# Shaping an antibody interface on a type 11 methyltransferase

The antibody covers a largely helical surface of methyltransferase type 11 from Cytophagales, where hydrophobic side chains lie among acidic and basic ones. All structures and binding effects described here are computed predictions that only experiments could confirm.

Target: MVEVFKTNISRNHQAERMVILLRKAFPVYQVNFDLEDCDKILRVKTRNIAVDPDNIIQIFTDYGFKCEVLADTVHEV

Starting antibody Fv: VH: QVQLVQSGAEVKKPGASVKVSCKASGYTFDDYILHWVRQAPGQGLEWMGWIDPELDQTNFAQIFQGRVTLTRDTSISTAYMDLNRLKSDDTAVYYCARGLSIFIPYHPHAMAVWGAGTTVTVSS VL: DIQMTQSPSSLSASVGDRVTITCQASQDIRKNLNWYQQQPGKAPKLLIYDASSLHTGVPSRFSGSGSGTDFTFTISSLQPEDIGTYYCQQRRSGITFGGGTKLEIK

Structure prediction before any mutation:
């Protein structure tokens, strides 16, 4: 399962903080940023558990960042 | 076993500042968001802000921005709320409250554990 | 800023009655709403989180429902210990409490 998010994370240290928070909050998720992408991409991978994007978006909002699911992302169960 | 123990009542004059402490026990202090909520006499609950003790990250209600400071000392599992430039309408009971776990599911803003409250009276 | 309007502001009911309290958000908050009870002279107590999830140790006579802007809190059979003021709280954007509903037992 893979979910892809657009973010406004602009600096590496911000991404590192968010990775720490996301791994702590969601220990079964694999998370990676691609800050070279114009959308400042977050990728969230899981084995067999569906990703709940609202919880991910909420943690970004709580810490002063923006996060939204990218359009046209395919979900598989 | 999980407890939040708050400092004692305060009486202050207008223009002064107050610092309320909240000592946590029975859990890993760094793993939970702490909220501060106040209640004026006969009134409802008013959220002031929260702190993430691990990251020292804070968030405030707009009306308190610039007047409230939230801090913590992780070595003694204690959070602090400082409110400055006190006015008479700041007279209230001030609560600290711990959210649910920040782990899955993410619910740090459901306030599951509360201190007993600290009465702050602001009078001339 | 999201405003939360509770209704009624107060009510009085008998032991065994079904009690319903409503909460309305000024904009869509999905299911991001919590319910609390505050007995006189005590700190608030979490009852329900995320609209309908019962917090650990809370009796099953308490329930919550709704999504979007309209939320309902129900006590299926009122008990003497259920006195107090009930608050809803949104967590979608910032944090806002409703004005409270004072529940008295006849």
């Amino acid at each position: 399962m893979v979910e892809v998010f657009k973010t406004n994370i602009s600096r590496n240290h911000q991404a590192e903080r968010m990775v720490i928070l996301l791994r702590k909050a969601f220990p079964v998720y694999q998370v990676n940023f691609d800050l070279e992408d114009c959308d400042k991409i977050l990728r969230v991978k899981t084995r067999n558990i569906a990703v709940d994007p609202d919880n991910i978006i909420q943690i970004f909002t709580d810490y002063g960042f923006k996060c939204e699911v990218l359009a046209d992302t395919v979900h598989e169960v | 076993q999980v407890q939040l123990v708050q400092s004692g009542a305060e009486v202050k004059k207008p223009g002064a500042s107050v610092k309320v402490s909240c000592k946590a026990s029975g859990y890993t202090f760094d793993d939970y968001i702490l909220h501060w909520v106040r209640q004026a006499p006969g009134q409802g609950l008013e959220w002031m802000g929260w702190i993430d003790p691990e990251l020292d990250q804070t968030n405030f209600a707009q009306i308190f921005q610039g007047r409230v400071t939230l801090t913590r000392d992780t070595s003694i599992s204690t959070a602090y709320m400082d409110l400055n430039r006190l006015k008479s309408d700041d007279t209230a009971v001030y609560y600290c409250a711990r959210g649910l776990s920040i782990f899955i599911p993410y619910h740090p803003h459901a306030m599951a554990v509360w201190g007993a409250g600290t009465t702050v009276t602001v009078s001339s | 800023d999201i405003q939360m309007t509770q209704s009624p502001s107060s009510l009085s009911a008998s032991v065994g009655d079904r009690v319903t309290i409503t909460c309305q958000a000024s904009q869509d908050i999905r299911k991001n709403l919590n319910w609390y009870q505050q007995q006189p002279g005590k700190a608030p107590k979490l009852l329900i989180y995320d609209a309908s999830s019962l917090h650990t140790g809370v009796p099953s006579r308490f329930s919550g429902s709704g999504s979007g802007t309209d939320f309902t809190f129900t006590i299926s059979s009122l008990q003497p210990e259920d006195i107090g003021t009930y608050y809803c709280q949104q967590r979608r954007s910032g944090i806002t409490f409703g004005g409270g509903t004072k529940l008295e037992i006849k």

Numbering runs sequentially along each chain. Antibody residues are marked HC (heavy chain) or LC (light chain), and unmarked residues belong to the target. Each design is built from, and compared with, the current lead, initially the starting Fv.

## CDR-L3 beside Gln58

Design 1, LC p.Arg91Glu, reverses the charge of a residue that grazes Gln58. It ranks about the same. A backbone hydrogen bond links the glutamate to Gln58, and LC Asn32 also bonds to Gln58, apparently without net benefit.

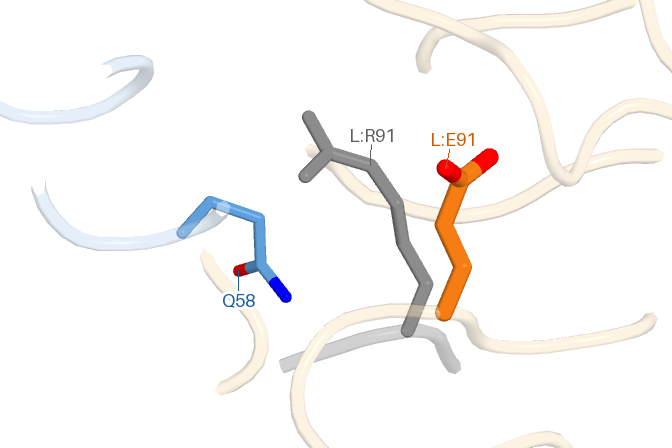
LC p.Arg91Glu near Gln58, with the old side chain gray, the new one orange and the target blue. These views use one predicted model apiece and draw its polar contacts as dashes; the text counts only contacts that most of the models share.

## CDR-H2 and CDR-H3 around Leu21 and Ala25

Design 2, HC p.Leu55Trp, enlarges a side chain resting against Leu21. The modelled interaction is essentially unchanged. Tryptophan lies against Arg17 instead and HC Tyr106 leaves Gln58, suggesting that contacts are merely traded.

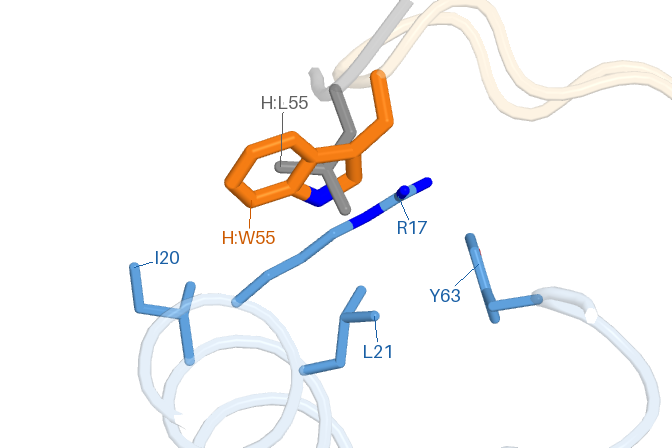
HC p.Leu55Trp with Arg17, Ile20, Leu21 and Tyr63.

Design 3 combines HC p.Leu55Pro/p.Ile104Gly with LC p.Arg91Gly, altering the Leu21 contact and the glancing contacts with Ala25 and Gln58. Its rank hardly moves. Proline meets Arg17, the glycines make backbone hydrogen bonds with Ala25 and Gln58, and LC Asn32 bonds to Gln58, perhaps offsetting the lost side chains.

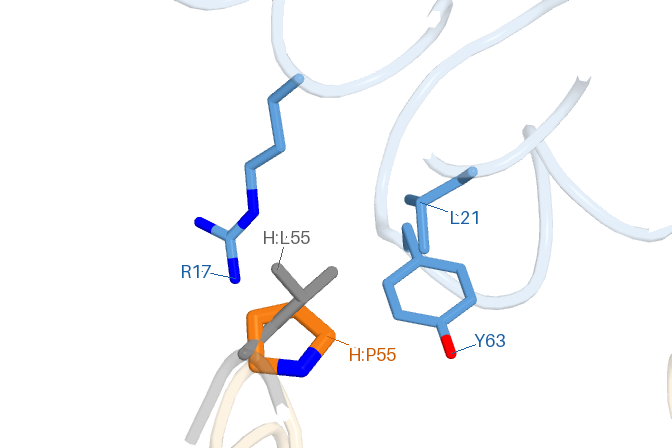
HC p.Leu55Pro with Arg17, Leu21 and Tyr63.

Design 4, HC p.Phe103Pro/p.Ile104Thr, replaces residues that brush Lys24 and Ala25. It ranks level with the starting Fv, which remains the current lead. Neither new residue holds a steady contact, so the original bulk seems dispensable in this pose.

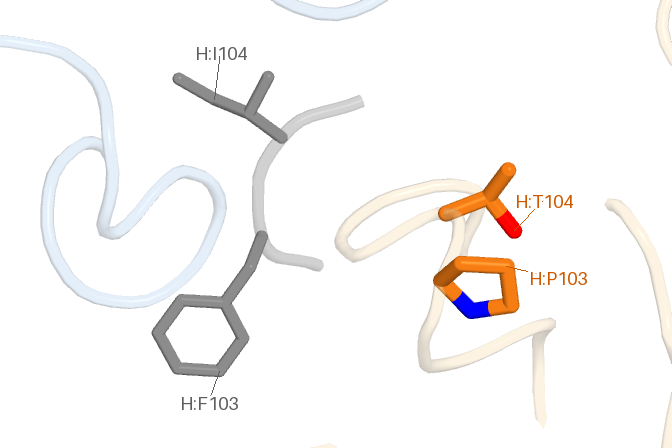
HC p.Phe103Pro/p.Ile104Thr, with no target residue near enough to draw.

Design 5, HC p.Leu55Gln/p.Ile104Val, changes the leucine on Leu21 and the isoleucine skimming Ala25. It ranks better and becomes the current lead. Glutamine hydrogen-bonds to Gln14 and lies against Phe65, while valine makes a backbone hydrogen bond to Tyr63. These bonds may settle both loops, although neither substitution is tested alone.

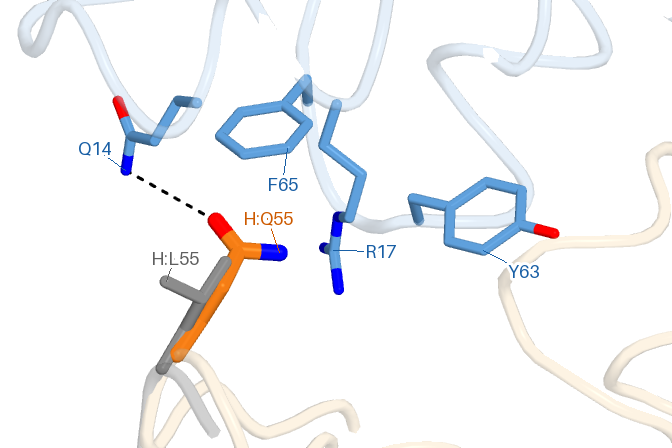
HC p.Leu55Gln with Gln14, Arg17, Tyr63 and Phe65.

## Arg17, the acidic patch and Tyr63

Design 6 joins HC p.Gln55Trp/p.Pro108Met/p.His109Arg to LC p.Arg91His. The outgoing glutamine touches Gln14 and Phe65, the proline touches Tyr63, and the histidine and arginine both hold Asp62. The modelled interaction gets weaker. Tryptophan covers Arg17, Ile20 and Leu21, and HC Arg109 pairs with Asp62, but the pose shifts. Losing the salt bridges from HC Glu54 to Arg17 and from LC Arg91 to Asp62 may outweigh those gains.

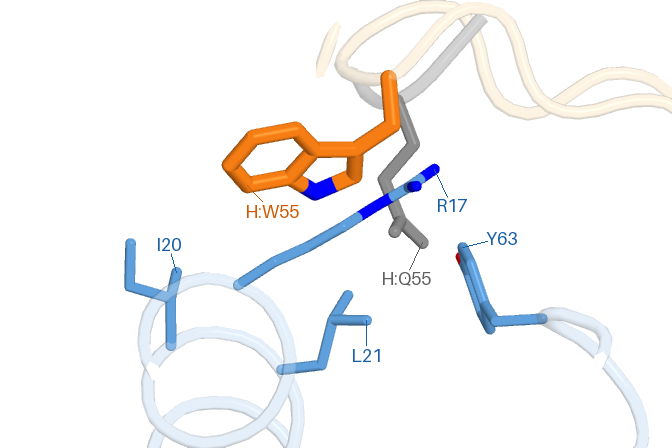
HC p.Gln55Trp with Arg17, Ile20, Leu21 and Tyr63.

Design 7 carries HC p.His109Lys and LC p.Arg30Ser/p.Asn32Gly. The histidine bonds to the Asp62 backbone, the arginine pairs with target Asp52 and Asp54, and the asparagine grazes Gln58. This design ranks lower. Lysine forms a salt bridge with Asp62, but both shortened LC residues lose contact and the pose shifts. The new charge pair probably cannot repay those losses.

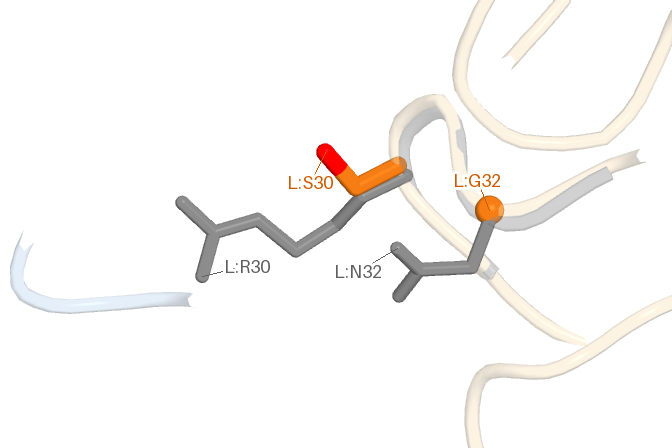
LC p.Arg30Ser/p.Asn32Gly, with no target residue near enough to draw.

Design 8, HC p.Asp52Gly/p.Gln57Glu with LC p.Arg30Glu, changes the respective partners of Arg17, the Gly64 backbone and the target's Asp52 and Asp54. It is much less likely to bind, by the model. No reliable pose emerges, plausibly because salt bridges are removed and a negative charge faces an acidic patch.

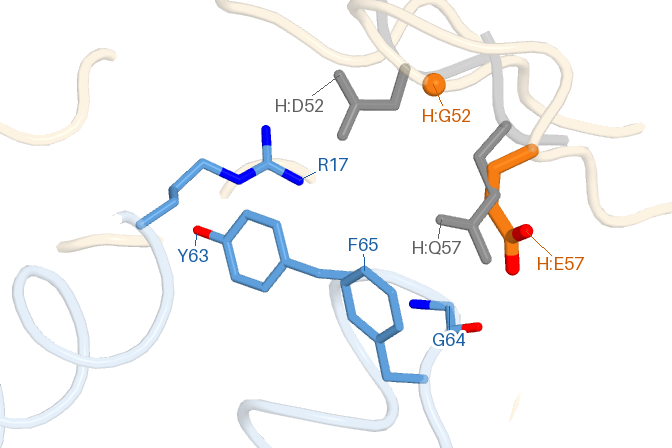
HC p.Asp52Gly/p.Gln57Glu overlaid on the earlier pose, with Arg17, Tyr63, Gly64 and Phe65.

Design 9, HC p.Trp50Tyr/p.His109Tyr, exchanges the ring lying on Tyr63 and Gly64 and the ring holding Asp62. It ranks far worse and cannot be placed with confidence. Aromatic side chains differ in shape and hydrogen-bond geometry, so tyrosine may fit either site poorly.

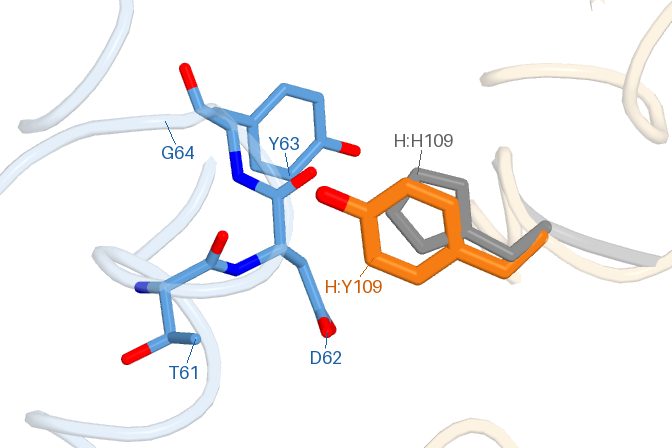
HC p.His109Tyr overlaid on the earlier pose, with Thr61, Asp62, Tyr63 and Gly64.

Design 10, HC p.Asp52Ser, alters only an aspartate that pairs with Arg17. It is expected to be a weaker binder. Serine hydrogen-bonds to Tyr63, but the pose shifts and HC Trp50 slides from Tyr63 and Gly64 to Asp62. The salt bridge therefore appears to keep the interface in register.

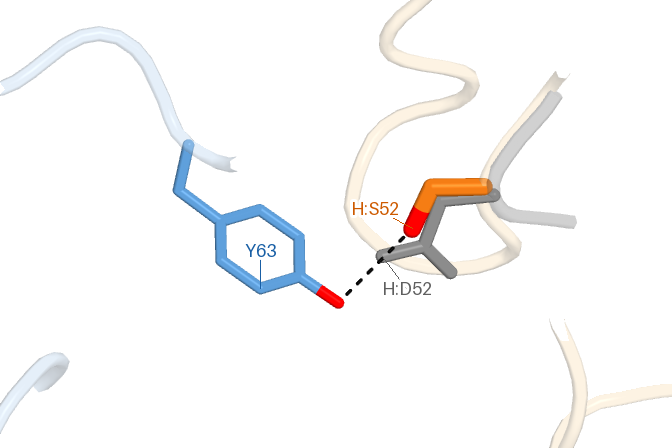
HC p.Asp52Ser beside Tyr63.

Design 11 combines HC p.Trp50Tyr/p.Asp52Asn/p.Pro105Val with LC p.Arg91Lys. The tryptophan covers Tyr63 and Gly64, the aspartate and arginine pair with Arg17 and Asp62, and the proline nestles among Leu21, Lys24, Ala25 and Ile59. The design ranks far lower. Without a dependable pose, contacts cannot explain why, though even conservative exchanges can disturb charge and shape.

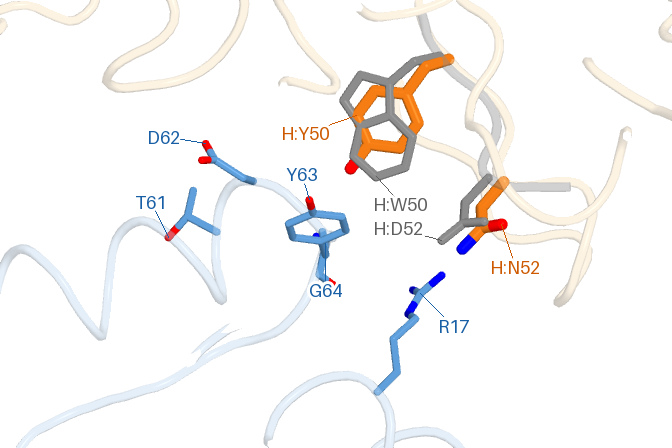
HC p.Trp50Tyr/p.Asp52Asn overlaid on the earlier pose, with Arg17, Asp62, Tyr63 and Gly64.

## CDR-H3 at Ala25 and CDR-L3 at Gln58

Design 12, HC p.Tyr106Gln, replaces a tyrosine that touches Ala25 and Ile59 and bonds to the Asn55 backbone. The modelled interaction gets stronger, making this the current lead. Glutamine retains only the Ala25 contact, so the contacts do not explain the gain. A slimmer, flexible side chain may simply fit more easily.

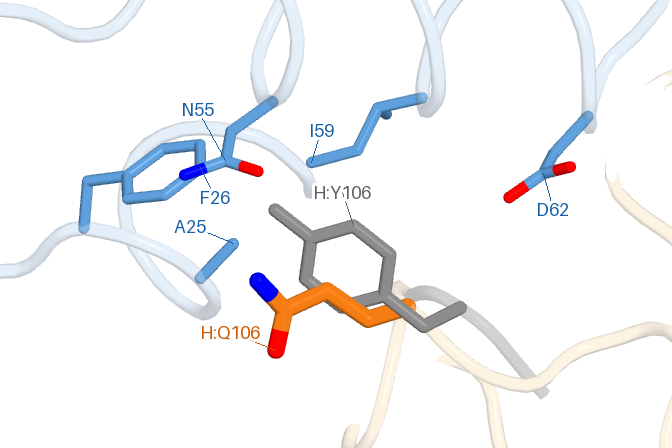
HC p.Tyr106Gln with Ala25, Phe26, Asn55, Ile59 and Asp62.

Design 13 pairs HC p.Pro105Leu with LC p.Arg92Asn. The proline sits against Leu21, Lys24 and Ala25, while the arginine pairs with Asp54 and bonds to Gln58. A much weaker binder is expected. Leucine reaches only Ala25, asparagine merely brushes Gln58 and Thr61, and LC Arg30 loses its salt bridges. A looser loop and poorer charge pairing could both contribute.

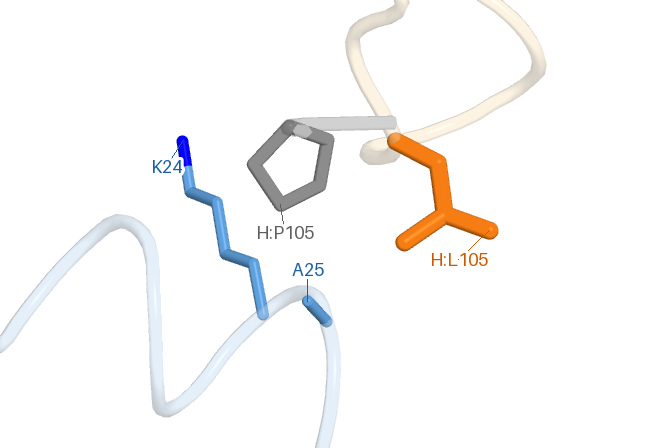
HC p.Pro105Leu with Lys24 and Ala25.

## The flanks at Arg17 and Gln58

Design 14, HC p.Gln55His with LC p.Arg92Thr, changes the glutamine now resting on Arg17 and the same partner of Asp54 and Gln58. It ranks far worse. Histidine meets His13 and Gln14, and threonine keeps a backbone bond to Gln58. As in design 13, the LC salt bridges to target Asp52 and Asp54 vanish, suggesting a shared cause.

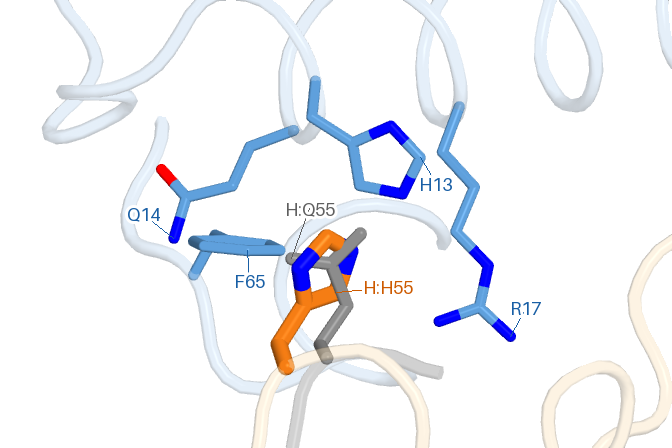
HC p.Gln55His with His13, Gln14, Arg17 and Phe65.

Design 15 introduces HC p.Glu54Tyr/p.Gln55Leu and LC p.Asn32Arg/p.Arg92Lys. Both outgoing HC residues touch Arg17, the glutamate through a salt bridge. The asparagine grazes Gln58, and the arginine holds Asp54 and Gln58. The design ranks higher and becomes the current lead. Tyrosine and leucine pack around His13 and Arg17, with leucine also reaching Gln14 and Phe65. LC Arg32 takes over the Asp54 salt bridge and bonds to Asn55 and Gln58, while lysine keeps a backbone bond to Gln58. Relocating the charge pair may be what makes LC Arg92 replaceable here.

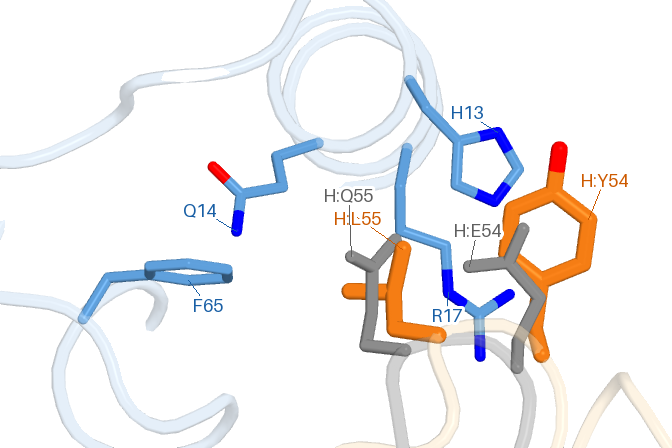
HC p.Glu54Tyr/p.Gln55Leu with His13, Gln14, Arg17 and Phe65.

Design 16, HC p.Leu55Tyr/p.Gln57Tyr/p.Pro105Met/p.Pro108Leu, replaces that leucine, the glutamine bonded to Gly64, and the prolines lying on the Leu21 patch and on Asp62 and Tyr63. By the model, it is far less likely to bind. No trustworthy pose is found, perhaps because larger side chains crowd the surface while CDR-H3 loses rigidity.

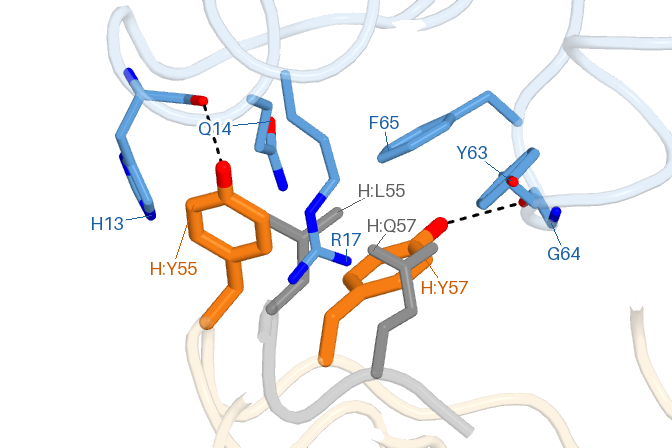
HC p.Leu55Tyr/p.Gln57Tyr with His13, Gln14, Arg17, Tyr63, Gly64 and Phe65.

Design 17 combines HC p.Asp31Glu/p.Ser101Gly, at positions without steady contacts, with LC p.Arg91Asp, at a residue engaging Gln58 and Asp62. It ranks better and becomes the current lead. The new residues scarcely touch the target, and both LC 91 and LC Arg30 lose a salt bridge. However, HC Asp52, HC Ile102 and HC Gln106 gain packing on Tyr63, Lys24 and Phe26 respectively, so the benefit may be indirect.

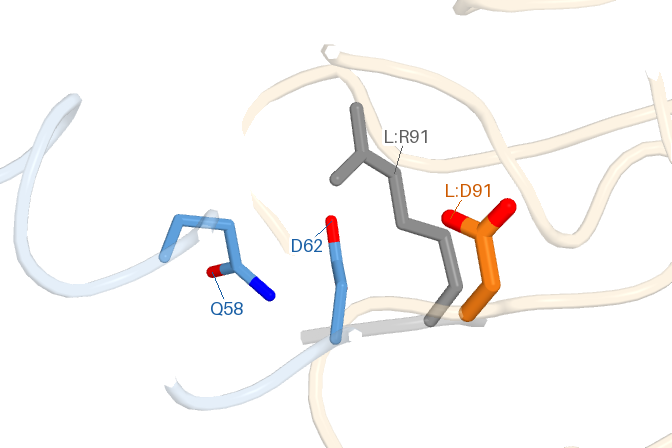
LC p.Arg91Asp with Gln58 and Asp62.

## The whole interface

Design 17 is the best overall, ranking far better than the start with a confidently predicted interface. It carries HC p.Asp31Glu/p.Glu54Tyr/p.Ser101Gly/p.Ile104Val/p.Tyr106Gln and LC p.Asn32Arg/p.Arg91Asp/p.Arg92Lys, with HC Leu55 restored.

Final Fv: VH: QVQLVQSGAEVKKPGASVKVSCKASGYTFDEYILHWVRQAPGQGLEWMGWIDPYLDQTNFAQIFQGRVTLTRDTSISTAYMDLNRLKSDDTAVYYCARGLGIFVPQHPHAMAVWGAGTTVTVSS VL: DIQMTQSPSSLSASVGDRVTITCQASQDIRKRLNWYQQQPGKAPKLLIYDASSLHTGVPSRFSGSGSGTDFTFTISSLQPEDIGTYYCQQDKSGITFGGGTKLEIK

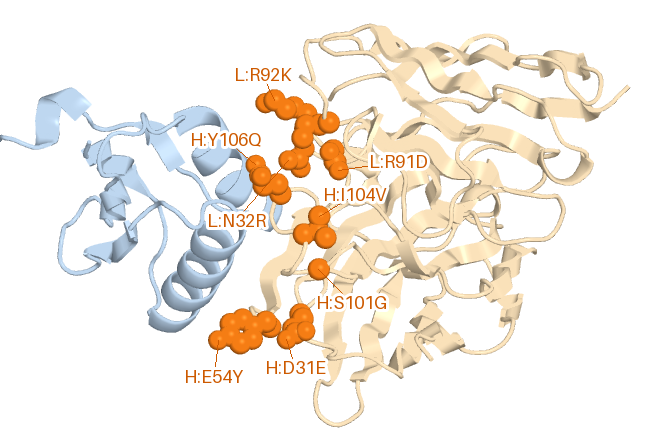
The final complex, with the target pale blue, the antibody pale orange and substituted side chains as orange spheres.

The predictions favor a CDR-H2 with an acid at HC 52 for Arg17, tryptophan at HC 50 over Tyr63 and Gly64, and glutamine at HC 57 for the Gly64 backbone, alongside HC Tyr54 and HC Leu55 packed around Arg17. In CDR-H3 they favor compact prolines at HC 105 and HC 108, glutamine over tyrosine at HC 106, and histidine at HC 109 against Asp62. They also favor LC arginines facing the stretch from Asp54 to Asp62, where LC Arg30 ends up bonded to Asn55 and LC Arg32 paired with Asp62.

The predictions disfavor removing the charge at HC 52, replacing the prolines with larger residues, exchanging the rings at HC 50 and HC 109, and stripping LC Arg30 or LC Arg92 without supplying another positive partner. Among these preferences, only those at HC 52 and HC 106 rest on single substitutions, and the others are inferred from combinations.